A glutamate exposed on a helix is the landmark of this site, with four heavy-chain residues of the starting antibody Fv gathered around it. The target is a small domain of bacterial copper-exporting P-type ATPase A.

Target sequence: MAKVVELAIEGMTCEHCVNSVTKALRSVPGVREAHVSLEAKSARVEGDDFDPQALVSAVREEGYEASLKA

Starting design: VH: EVQLLESGGGLVQPGGSLRLSCAASGFTSDYYGMNWVRQAPGKGLEWVSSIRTLLGYTYYADSLKGRFTISRDNSKNTLYLQMNSLRAEDTAVYYCARKEKHGKEIWGQGTLVTVSS VL: QSVLTQPPSASGTPGQRVTISCTGTSSDVLDDDDISWYQQLPGTAPKLLIYGDHKRHSGVPNRFSGSKSGTSASLAISGLRSEDFADYYCGTYLYEKHRLVFGGGTRLEIK

Co-folded model of the target and the binder:
Amino acid sequence: MAKVVELAIEGMTCEHCVNSVTKALRSVPGVREAHVSLEAKSARVEGDDFDPQALVSAVREEGYEASLKA
Amino acid sequence: EVQLLESGGGLVQPGGSLRLSCAASGFTSDYYGMNWVRQAPGKGLEWVSSIRTLLGYTYYADSLKGRFTISRDNSKNTLYLQMNSLRAEDTAVYYCARKEKHGKEIWGQGTLVTVSS
Amino acid sequence: QSVLTQPPSASGTPGQRVTISCTGTSSDVLDDDDISWYQQLPGTAPKLLIYGDHKRHSGVPNRFSGSKSGTSASLAISGLRSEDFADYYCGTYLYEKHRLVFGGGTRLEIK
């Protein structure tokens, strides 16, 4: 089942941060695409049957704070 | 300051089993990954296994899949490596390493496993 | 075959600068991945020197520096000292393969 989730992300300061977070999000099972914005301090994640809380954990494991957007 | 201490190594016969432990001491900061890395005598570093602490996912080097199991006891702040069906080529010093915030890592001093008849 | 390639040895004399390379074996390795460098003195455990391509770990002298361009990374050691005799490893985490990989190591001799 297709789904889209957005995250708020704190602590990203450069494009290397964006690349790391993007790779981490795409590593979560079920994720097809992840689009991370440094300016918006957010990510938009698309996929099928992924666990939204696993996205938060993946970003935190890269050293950034994250939460799901309503 | 955090220190990692490996234990459980020793001499074991081929086909035997050992469980390695890695205990953290001192004040611990946030950390997100734990690894086992081994080094055979006179050889380089070889990654063995990882656990991602928040996600709980475990990963193994392809050649070791099915024989070794990584696990963690959060209440004891201890990482384990269960090694079964040991072979002579598993002889090595086994290090634990902990991934901390911002890509930093700390390593233990290692524990020697010798697999010999 | 190693994913990260290092020269097996390097040498220098006290006071000189030496550079140790670490090269990914495909165009995707190291391009977007952070590299770490480790020092292993004889008879001791490896210690982290450099993380995030160029950041020095706590307590590491500024004569150690790291850099990366494309799929190639370098550890530079300036002002060589006899205590720099060690094996040096590069390492990286491959997100898509969920694994940590190391180069084969470089033994630095001080002559």
């Amino acid at each position: 089942m297709a789904k889209v989730v957005e995250l708020a992300i704190e602590g990203m300061t450069c494009e290397h941060c964006v690349n790391s977070v993007t790779k981490a999000l795409r590593s979560v099972p079920g994720v097809r695409e992840a689009h991370v914005s440094l300016e918006a301090k957010s990510a938009r994640v698309e996929g099928d049957d992924f666990d939204p809380q696993a996205l938060v954990s993946a970003v935190r494991e890269e050293g950034y704070e994250a939460s799901l957007k309503a | 300051e955090v220190q990692l201490l490996e234990s459980g190594g020793g001499l074991v016969q081929p086909g035997g089993s050992l469980r390695l432990s890695c205990a953290a001491s001192g004040f611990t900061s946030d950390y997100y990954g734990m690894n086992w890395v081994r080094q055979a005598p006179g050889k380089g570093l070889e990654w063995v296994s990882s656990i991602r602490t928040l996600l709980g996912y475990t990963y193994y080097a392809d050649s070791l899949k099915g024989r070794f199991t990584i696990s963690r006891d959060n209440s004891k702040n201890t990482l384990y490596l269960q090694m079964n069906s040991l072979r002579a080529e598993d002889t090595a010093v086994y290090y634990c390493a902990r991934k901390e915030k911002h890509g930093k890592e700390i390593w233990g001093q290692g524990t020697l496993v010798t697999v010999s008849s | 075959q190693s994913v990260l390639t290092q020269p097996p040895s390097a040498s220098g004399t006290p006071g000189q600068r030496v550079t140790i390379s670490c090269t990914g074996t495909s165009s995707d390795v190291l391009d977007d991945d952070d590299i770490s460098w480790y020092q292993q003195l004889p008879g001791t455990a490896p210690k982290l020197l450099i993380y995030g391509d160029h950041k020095r770990h706590s307590g590491v002298p500024n004569r150690f520096s790291g850099s990366k361009s494309g799929t190639s990374a370098s550890l530079a050691i300036s002002g060589l000292r006899s205590e720099d005799f060690a094996d040096y490893y590069c390492g990286t985490y491959l997100y898509e393969k969920h694994r940590l990989v190391f180069g084969g190591g470089t033994r630095l001799e001080i002559k």

Every structure and outcome here is a computed prediction, not a laboratory measurement. The prefixes H: and L: mark the binder's heavy and light chains, each numbered sequentially, and unprefixed residues belong to the target. Each variant is compared with the working design, the best so far.

## Variant 1: L:Asp33 and L:Tyr95

We begin with threonine in place of L:Asp33, which forms a salt bridge with Lys23, and glutamate in place of L:Tyr95, which lies against Lys23 and Ala24 and hydrogen-bonds to Glu62. All told, this variant is predicted to bind far more weakly. No reliable pose emerges. Losing the ring and putting an acid beside Glu62 may both contribute.

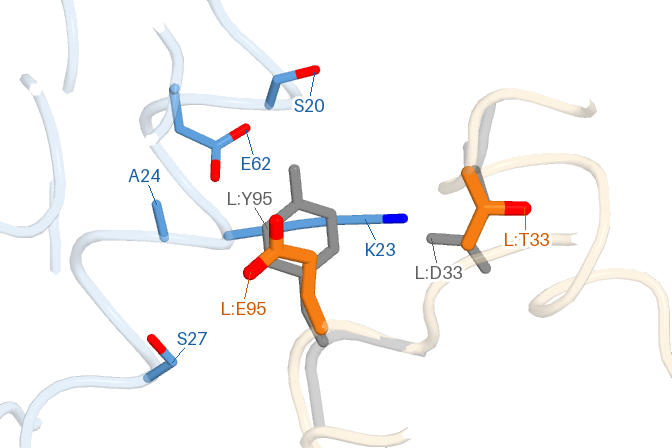
L:Tyr95Glu and L:Asp33Thr, overlaid on the earlier pose near Lys23, Ala24 and Glu62, with old side chains gray, new ones orange and target residues blue. Throughout, dashed lines are the polar contacts of just the one model drawn; the text counts only contacts that most of the models share.

## Variant 2: H:Arg52 and L:Asp32

Asparagine goes in place of H:Arg52, the salt-bridge partner of Glu61, and arginine in place of L:Asp32, whose backbone hydrogen-bonds to Lys23. The computed result is a large loss of binding. The pose is uncertain, but one charge pair is removed and the new arginine may repel Lys23.

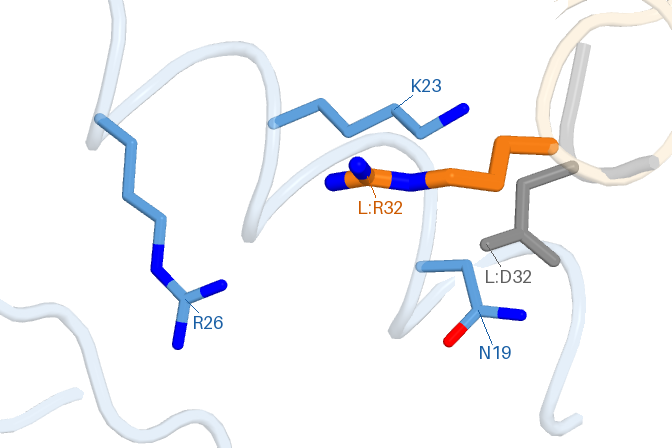
L:Asp32Arg, overlaid on the earlier pose near Asn19, Lys23 and Arg26.

## Variant 3: H:Tyr32 and H:Arg52

Arginine in place of H:Tyr32 and leucine in place of H:Arg52 change two neighbors of Glu61. The pair has essentially no effect on predicted binding. H:Arg32 rests on Gly63 and H:Leu52 only grazes Glu61. A new hydrogen bond from the H:Gly33 backbone to Glu61 may help offset the lost salt bridge.

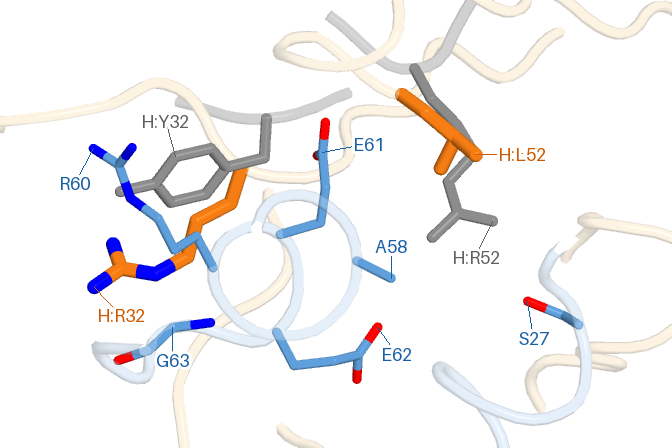
H:Tyr32Arg and H:Arg52Leu near Glu61, Glu62 and Gly63.

## Variant 4: L:Asp33 and L:Tyr95

Now take glutamate in place of L:Asp33, the partner of Lys23, and alanine in place of L:Tyr95, which spans Lys23, Ala24 and Glu62. These mutations are expected to lower affinity sharply. No dependable pose results. Since position 33 keeps its charge, suspicion falls on the missing tyrosine.

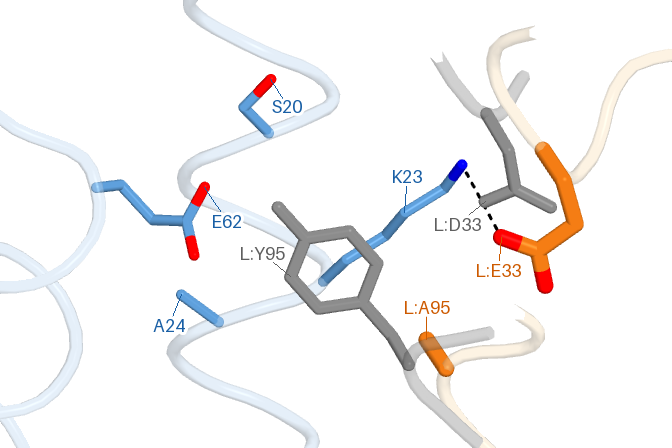
L:Tyr95Ala and L:Asp33Glu near Lys23, Ala24 and Glu62.

## Variant 5: H:Leu54 and H:Glu105

This variant has tyrosine in place of H:Leu54, which touches Ser57 and Glu61, and leucine in place of H:Glu105, which makes no lasting contact. Overall, it is predicted to bind more strongly, and it becomes the working design. H:Tyr54 rests on Ser57 and H:Leu105 stays clear of the target. New hydrogen bonds join H:Tyr31 to Arg60 and the L:Asp32 backbone to Asn19, so the gain may be indirect.

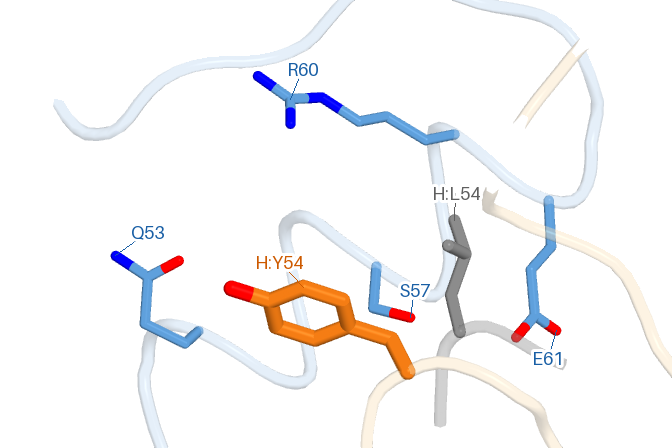
H:Leu54Tyr near Gln53, Ser57 and Glu61.

## Variant 6: H:Tyr31 and H:Tyr57

Phenylalanine goes in place of H:Tyr31, which hydrogen-bonds to Arg60, and arginine in place of H:Tyr57, which brushes Pro29 and Ala54. Computed binding is about level with the working design, which stays. H:Phe31 still lies against Arg60, while H:Thr53 gains hydrogen bonds to Glu61. The tyrosine's hydroxyl seems dispensable.

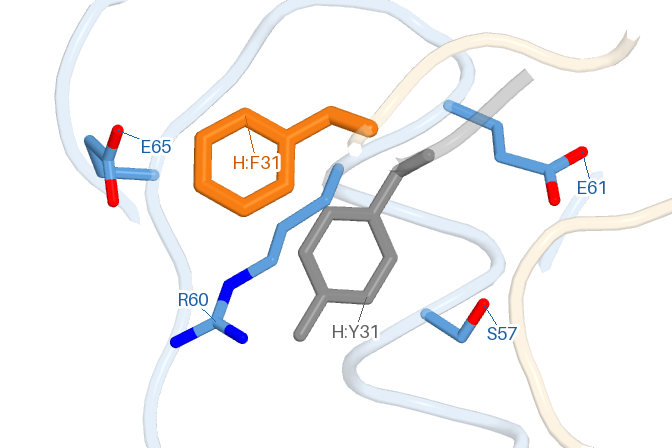
H:Tyr31Phe near Ser57, Arg60 and Glu61.

## Variant 7: H:Gly33 and H:Thr53

Consider leucine in place of H:Gly33, which has no steady contact, and serine in place of H:Thr53, which grazes Glu61. Together they improve predicted binding, and both are carried forward. H:Leu33 just reaches Glu61, and the H:Ser53 backbone hydrogen-bonds to it. The loop may fit the carboxylate better, though neither mutation is tested alone.

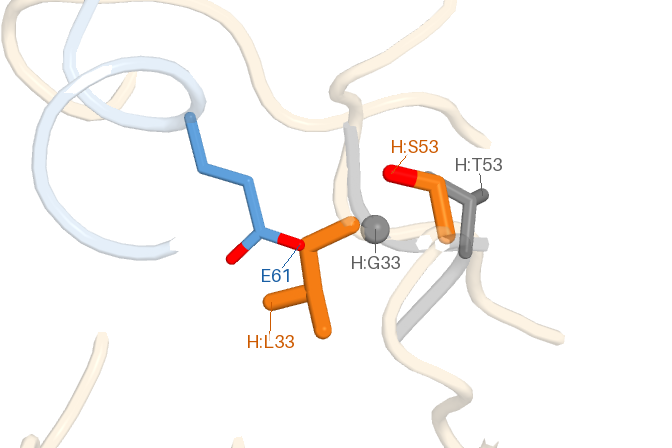
H:Thr53Ser and H:Gly33Leu beside Glu61.

## Variant 8: H:Arg52 and H:Lys101

Tyrosine in place of H:Arg52, paired with Glu61, accompanies serine in place of H:Lys101, which lies against Gly63. The pair is expected to reduce affinity greatly. There is no trustworthy pose, but removing two positive charges beside an acidic patch is a plausible cause.

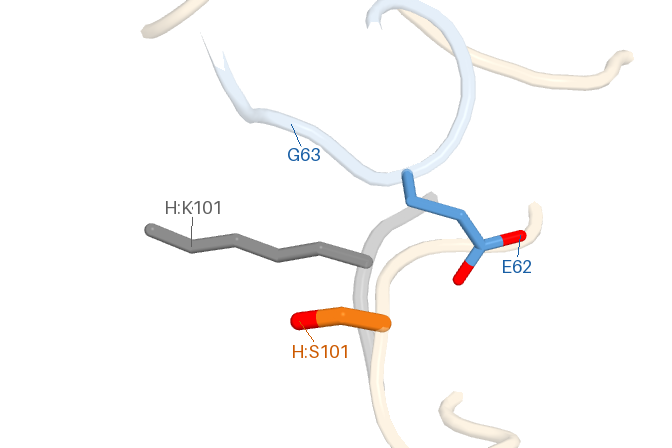
H:Lys101Ser near Glu62 and Gly63.

## Variant 9: H:Leu55 and H:Tyr57

Here we have tyrosine in place of H:Leu55, which touches Asp51 and Ala54, and aspartate in place of H:Tyr57, which rests on Pro29. On balance, this variant is predicted to bind more weakly. H:Tyr55 adds a hydrogen bond to Asp51, but H:Asp57 loses touch with the target. An extra negative charge may be unwelcome near this acidic surface.

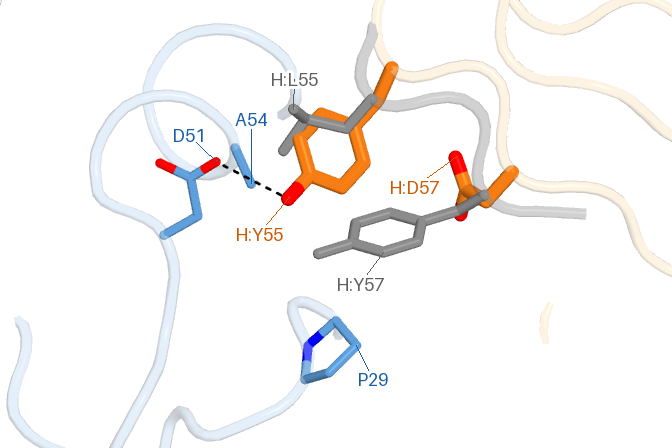
H:Leu55Tyr and H:Tyr57Asp near Pro29, Asp51 and Ala54.

## Variant 10: H:Tyr54 and H:Lys99

Histidine goes in place of H:Tyr54, which covers Ala54 and Ser57, and phenylalanine in place of H:Lys99, the salt-bridge partner of Glu62. The modelled outcome is a large loss against the working design. With no settled pose, we cannot separate the smaller ring from the lost charge pair.

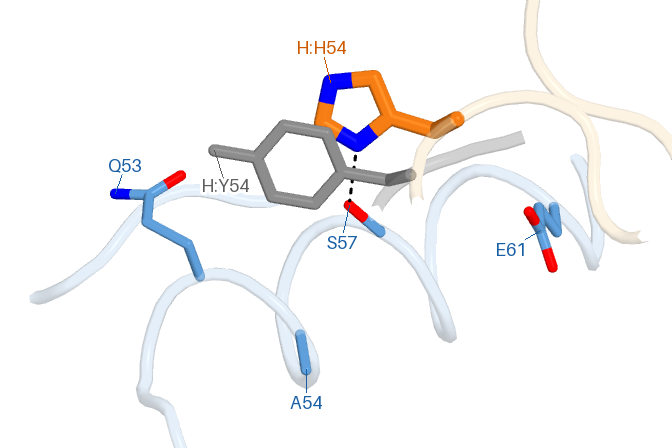
H:Tyr54His near Gln53, Ala54 and Ser57.

## Variant 11: H:Asp30 and H:His102

Next come asparagine in place of H:Asp30, which has no stable contact, and phenylalanine in place of H:His102, which skims Cys17 and Tyr64. The mutations strengthen predicted binding, giving a new working design. H:Phe102 packs against His16, Cys17 and Ser20, and H:Tyr54 now hydrogen-bonds to Asp51. A nonpolar ring plausibly covers the cysteine patch better, although H:Asn30, still out of contact, also removes a negative charge.

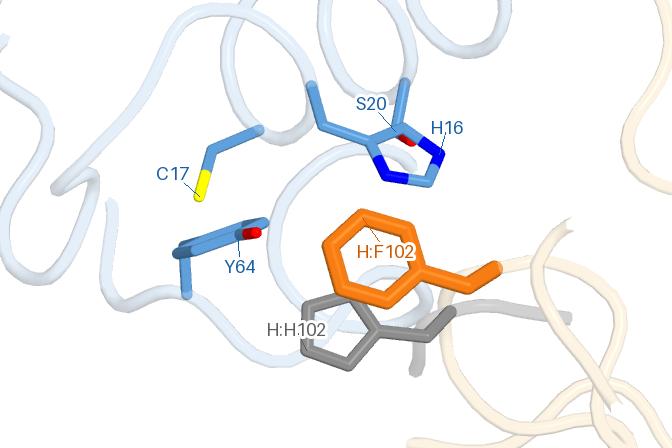
H:His102Phe near His16, Cys17, Ser20 and Tyr64.

## Variant 12: H:Tyr54 and L:Asp32

Tryptophan goes in place of H:Tyr54, which stretches from Asp51 to Ser57, and serine in place of L:Asp32, bonded through its backbone to Lys23. These changes are expected to leave affinity about the same, and neither is kept. H:Trp54 gives up Asp51 but reaches Val28, Ala58 and Glu61, apparently an even trade. L:Ser32 retains the backbone bond, which needs no particular side chain.

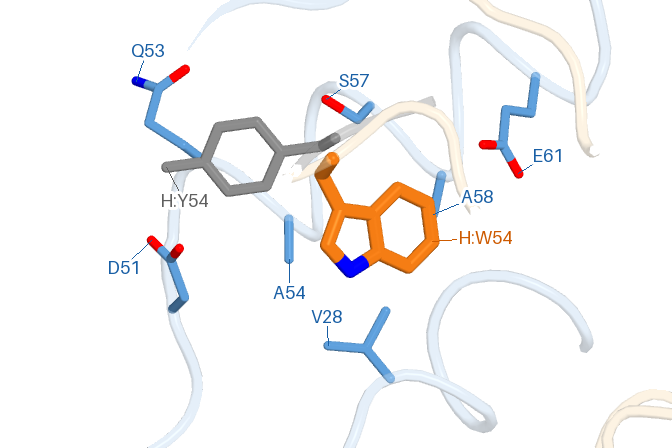
H:Tyr54Trp near Val28, Asp51, Ser57 and Glu61.

## Variant 13: H:Ser53 and H:Phe102

Take tyrosine in place of H:Ser53, hydrogen-bonded to Glu61, and glutamine in place of H:Phe102, which covers His16, Cys17 and Ser20. In sum, the variant is predicted to bind less well. H:Tyr53 only brushes Glu61, and H:Gln102 scarcely reaches His16. Either loss could explain the result.

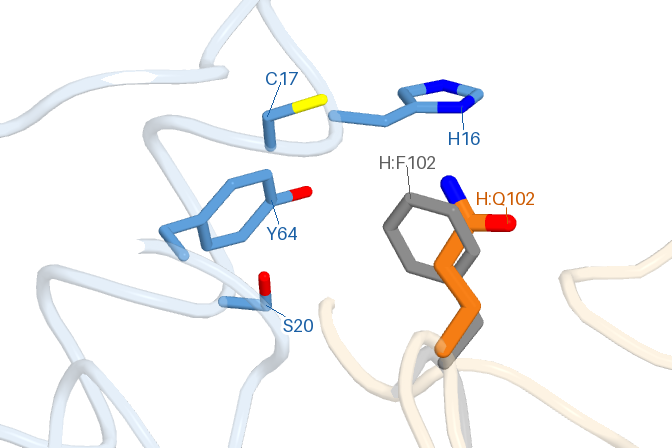
H:Phe102Gln near His16, Cys17 and Ser20.

## Variant 14: H:Tyr32 and L:Tyr95

This variant puts arginine in place of both H:Tyr32, which grazes Glu61, and L:Tyr95, which contacts Lys23, Ala24, Ser27 and Glu62. Computed binding falls far below the working design. H:Arg32 hydrogen-bonds to the Glu61 backbone, while L:Arg95 pairs with Glu62 but leaves Ala24 and Ser27. Since H:Arg32 is tolerated in variant 3, the likelier lesson is that a salt bridge cannot replace the packing of L:Tyr95.

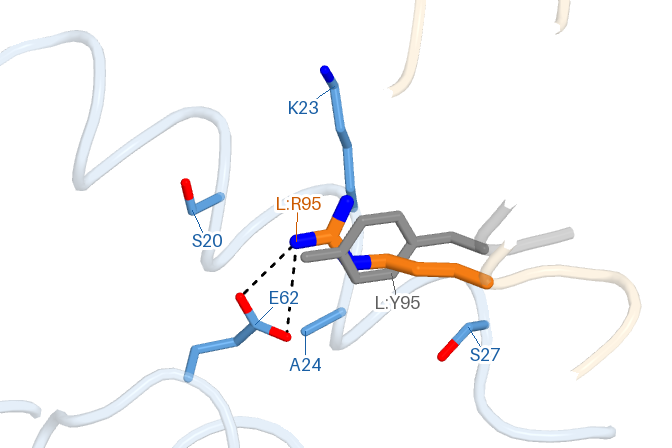
L:Tyr95Arg near Lys23, Ala24, Ser27 and Glu62.

## Variant 15: H:Tyr32 and H:Tyr54

Leucine goes in place of H:Tyr32, lightly touching Glu61, and valine in place of H:Tyr54, which contacts Asp51, Gln53, Ala54 and Ser57. The pair greatly weakens predicted binding. H:Leu32 packs against Glu61, but H:Val54 hardly meets Ser57. Valine is probably too short to cover this helix.

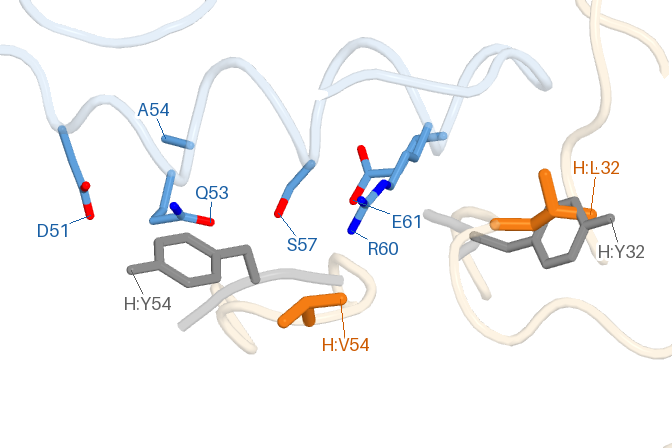
H:Tyr54Val and H:Tyr32Leu near Asp51, Ser57 and Glu61.

## Variant 16: H:Tyr32 and H:Tyr57

Tryptophan in place of H:Tyr32 and phenylalanine in place of H:Tyr57 alter glancing contacts with Glu61 and Asp51, respectively. Affinity is expected to stay much the same, so the working design stands. H:Trp32 rests on Gly63 and H:Phe57 has no steady contact, suggesting that both positions are peripheral.

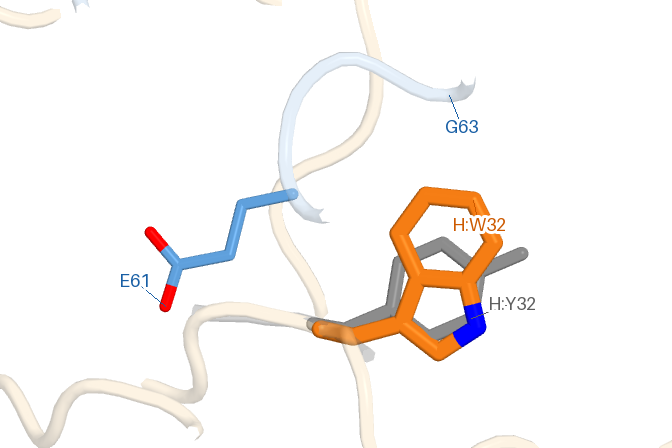
H:Tyr32Trp near Glu61 and Gly63.

## What the target asks for

The best design is variant 11, carrying H:Asn30, H:Leu33, H:Ser53, H:Tyr54, H:Phe102 and H:Leu105. It is predicted to bind far better than the start, with a confidently modelled interface.

Final design: VH: EVQLLESGGGLVQPGGSLRLSCAASGFTSNYYLMNWVRQAPGKGLEWVSSIRSYLGYTYYADSLKGRFTISRDNSKNTLYLQMNSLRAEDTAVYYCARKEKFGKLIWGQGTLVTVSS VL: QSVLTQPPSASGTPGQRVTISCTGTSSDVLDDDDISWYQQLPGTAPKLLIYGDHKRHSGVPNRFSGSKSGTSASLAISGLRSEDFADYYCGTYLYEKHRLVFGGGTRLEIK

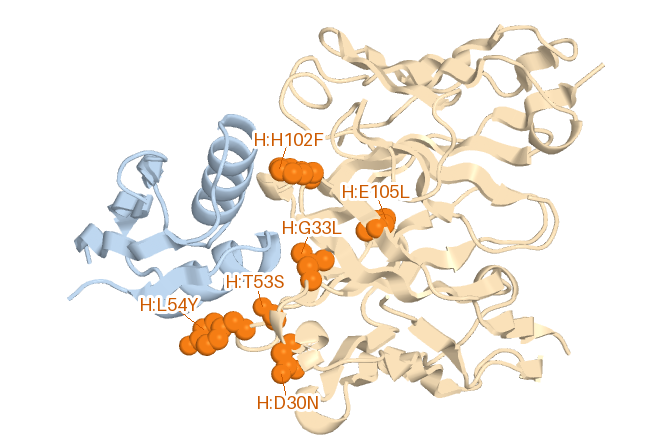
The final complex, with the target pale blue, the binder pale orange and side chains that differ from the start as orange spheres.

Because mutations come in pairs, the role of each position is an inference. The predictions favor three aromatic anchors: tyrosine at L:95 across Lys23, Ala24, Ser27 and Glu62; tyrosine or tryptophan at H:54 over Ala54 and Ser57; and phenylalanine at H:102 against His16, Cys17 and Ser20.

For the acidic center, they favor a small hydrogen-bonding serine at H:53 and positive side chains nearby, with H:Arg52 facing Glu61 and H:Lys99 and H:Lys101 facing Glu62. The H:Arg52 salt bridge is dispensable in one variant, and H:31 and H:32 allow some freedom.

They argue against replacing L:Tyr95, shrinking the ring at H:54, putting bulk at H:53 and stripping positive charge from around the two glutamates.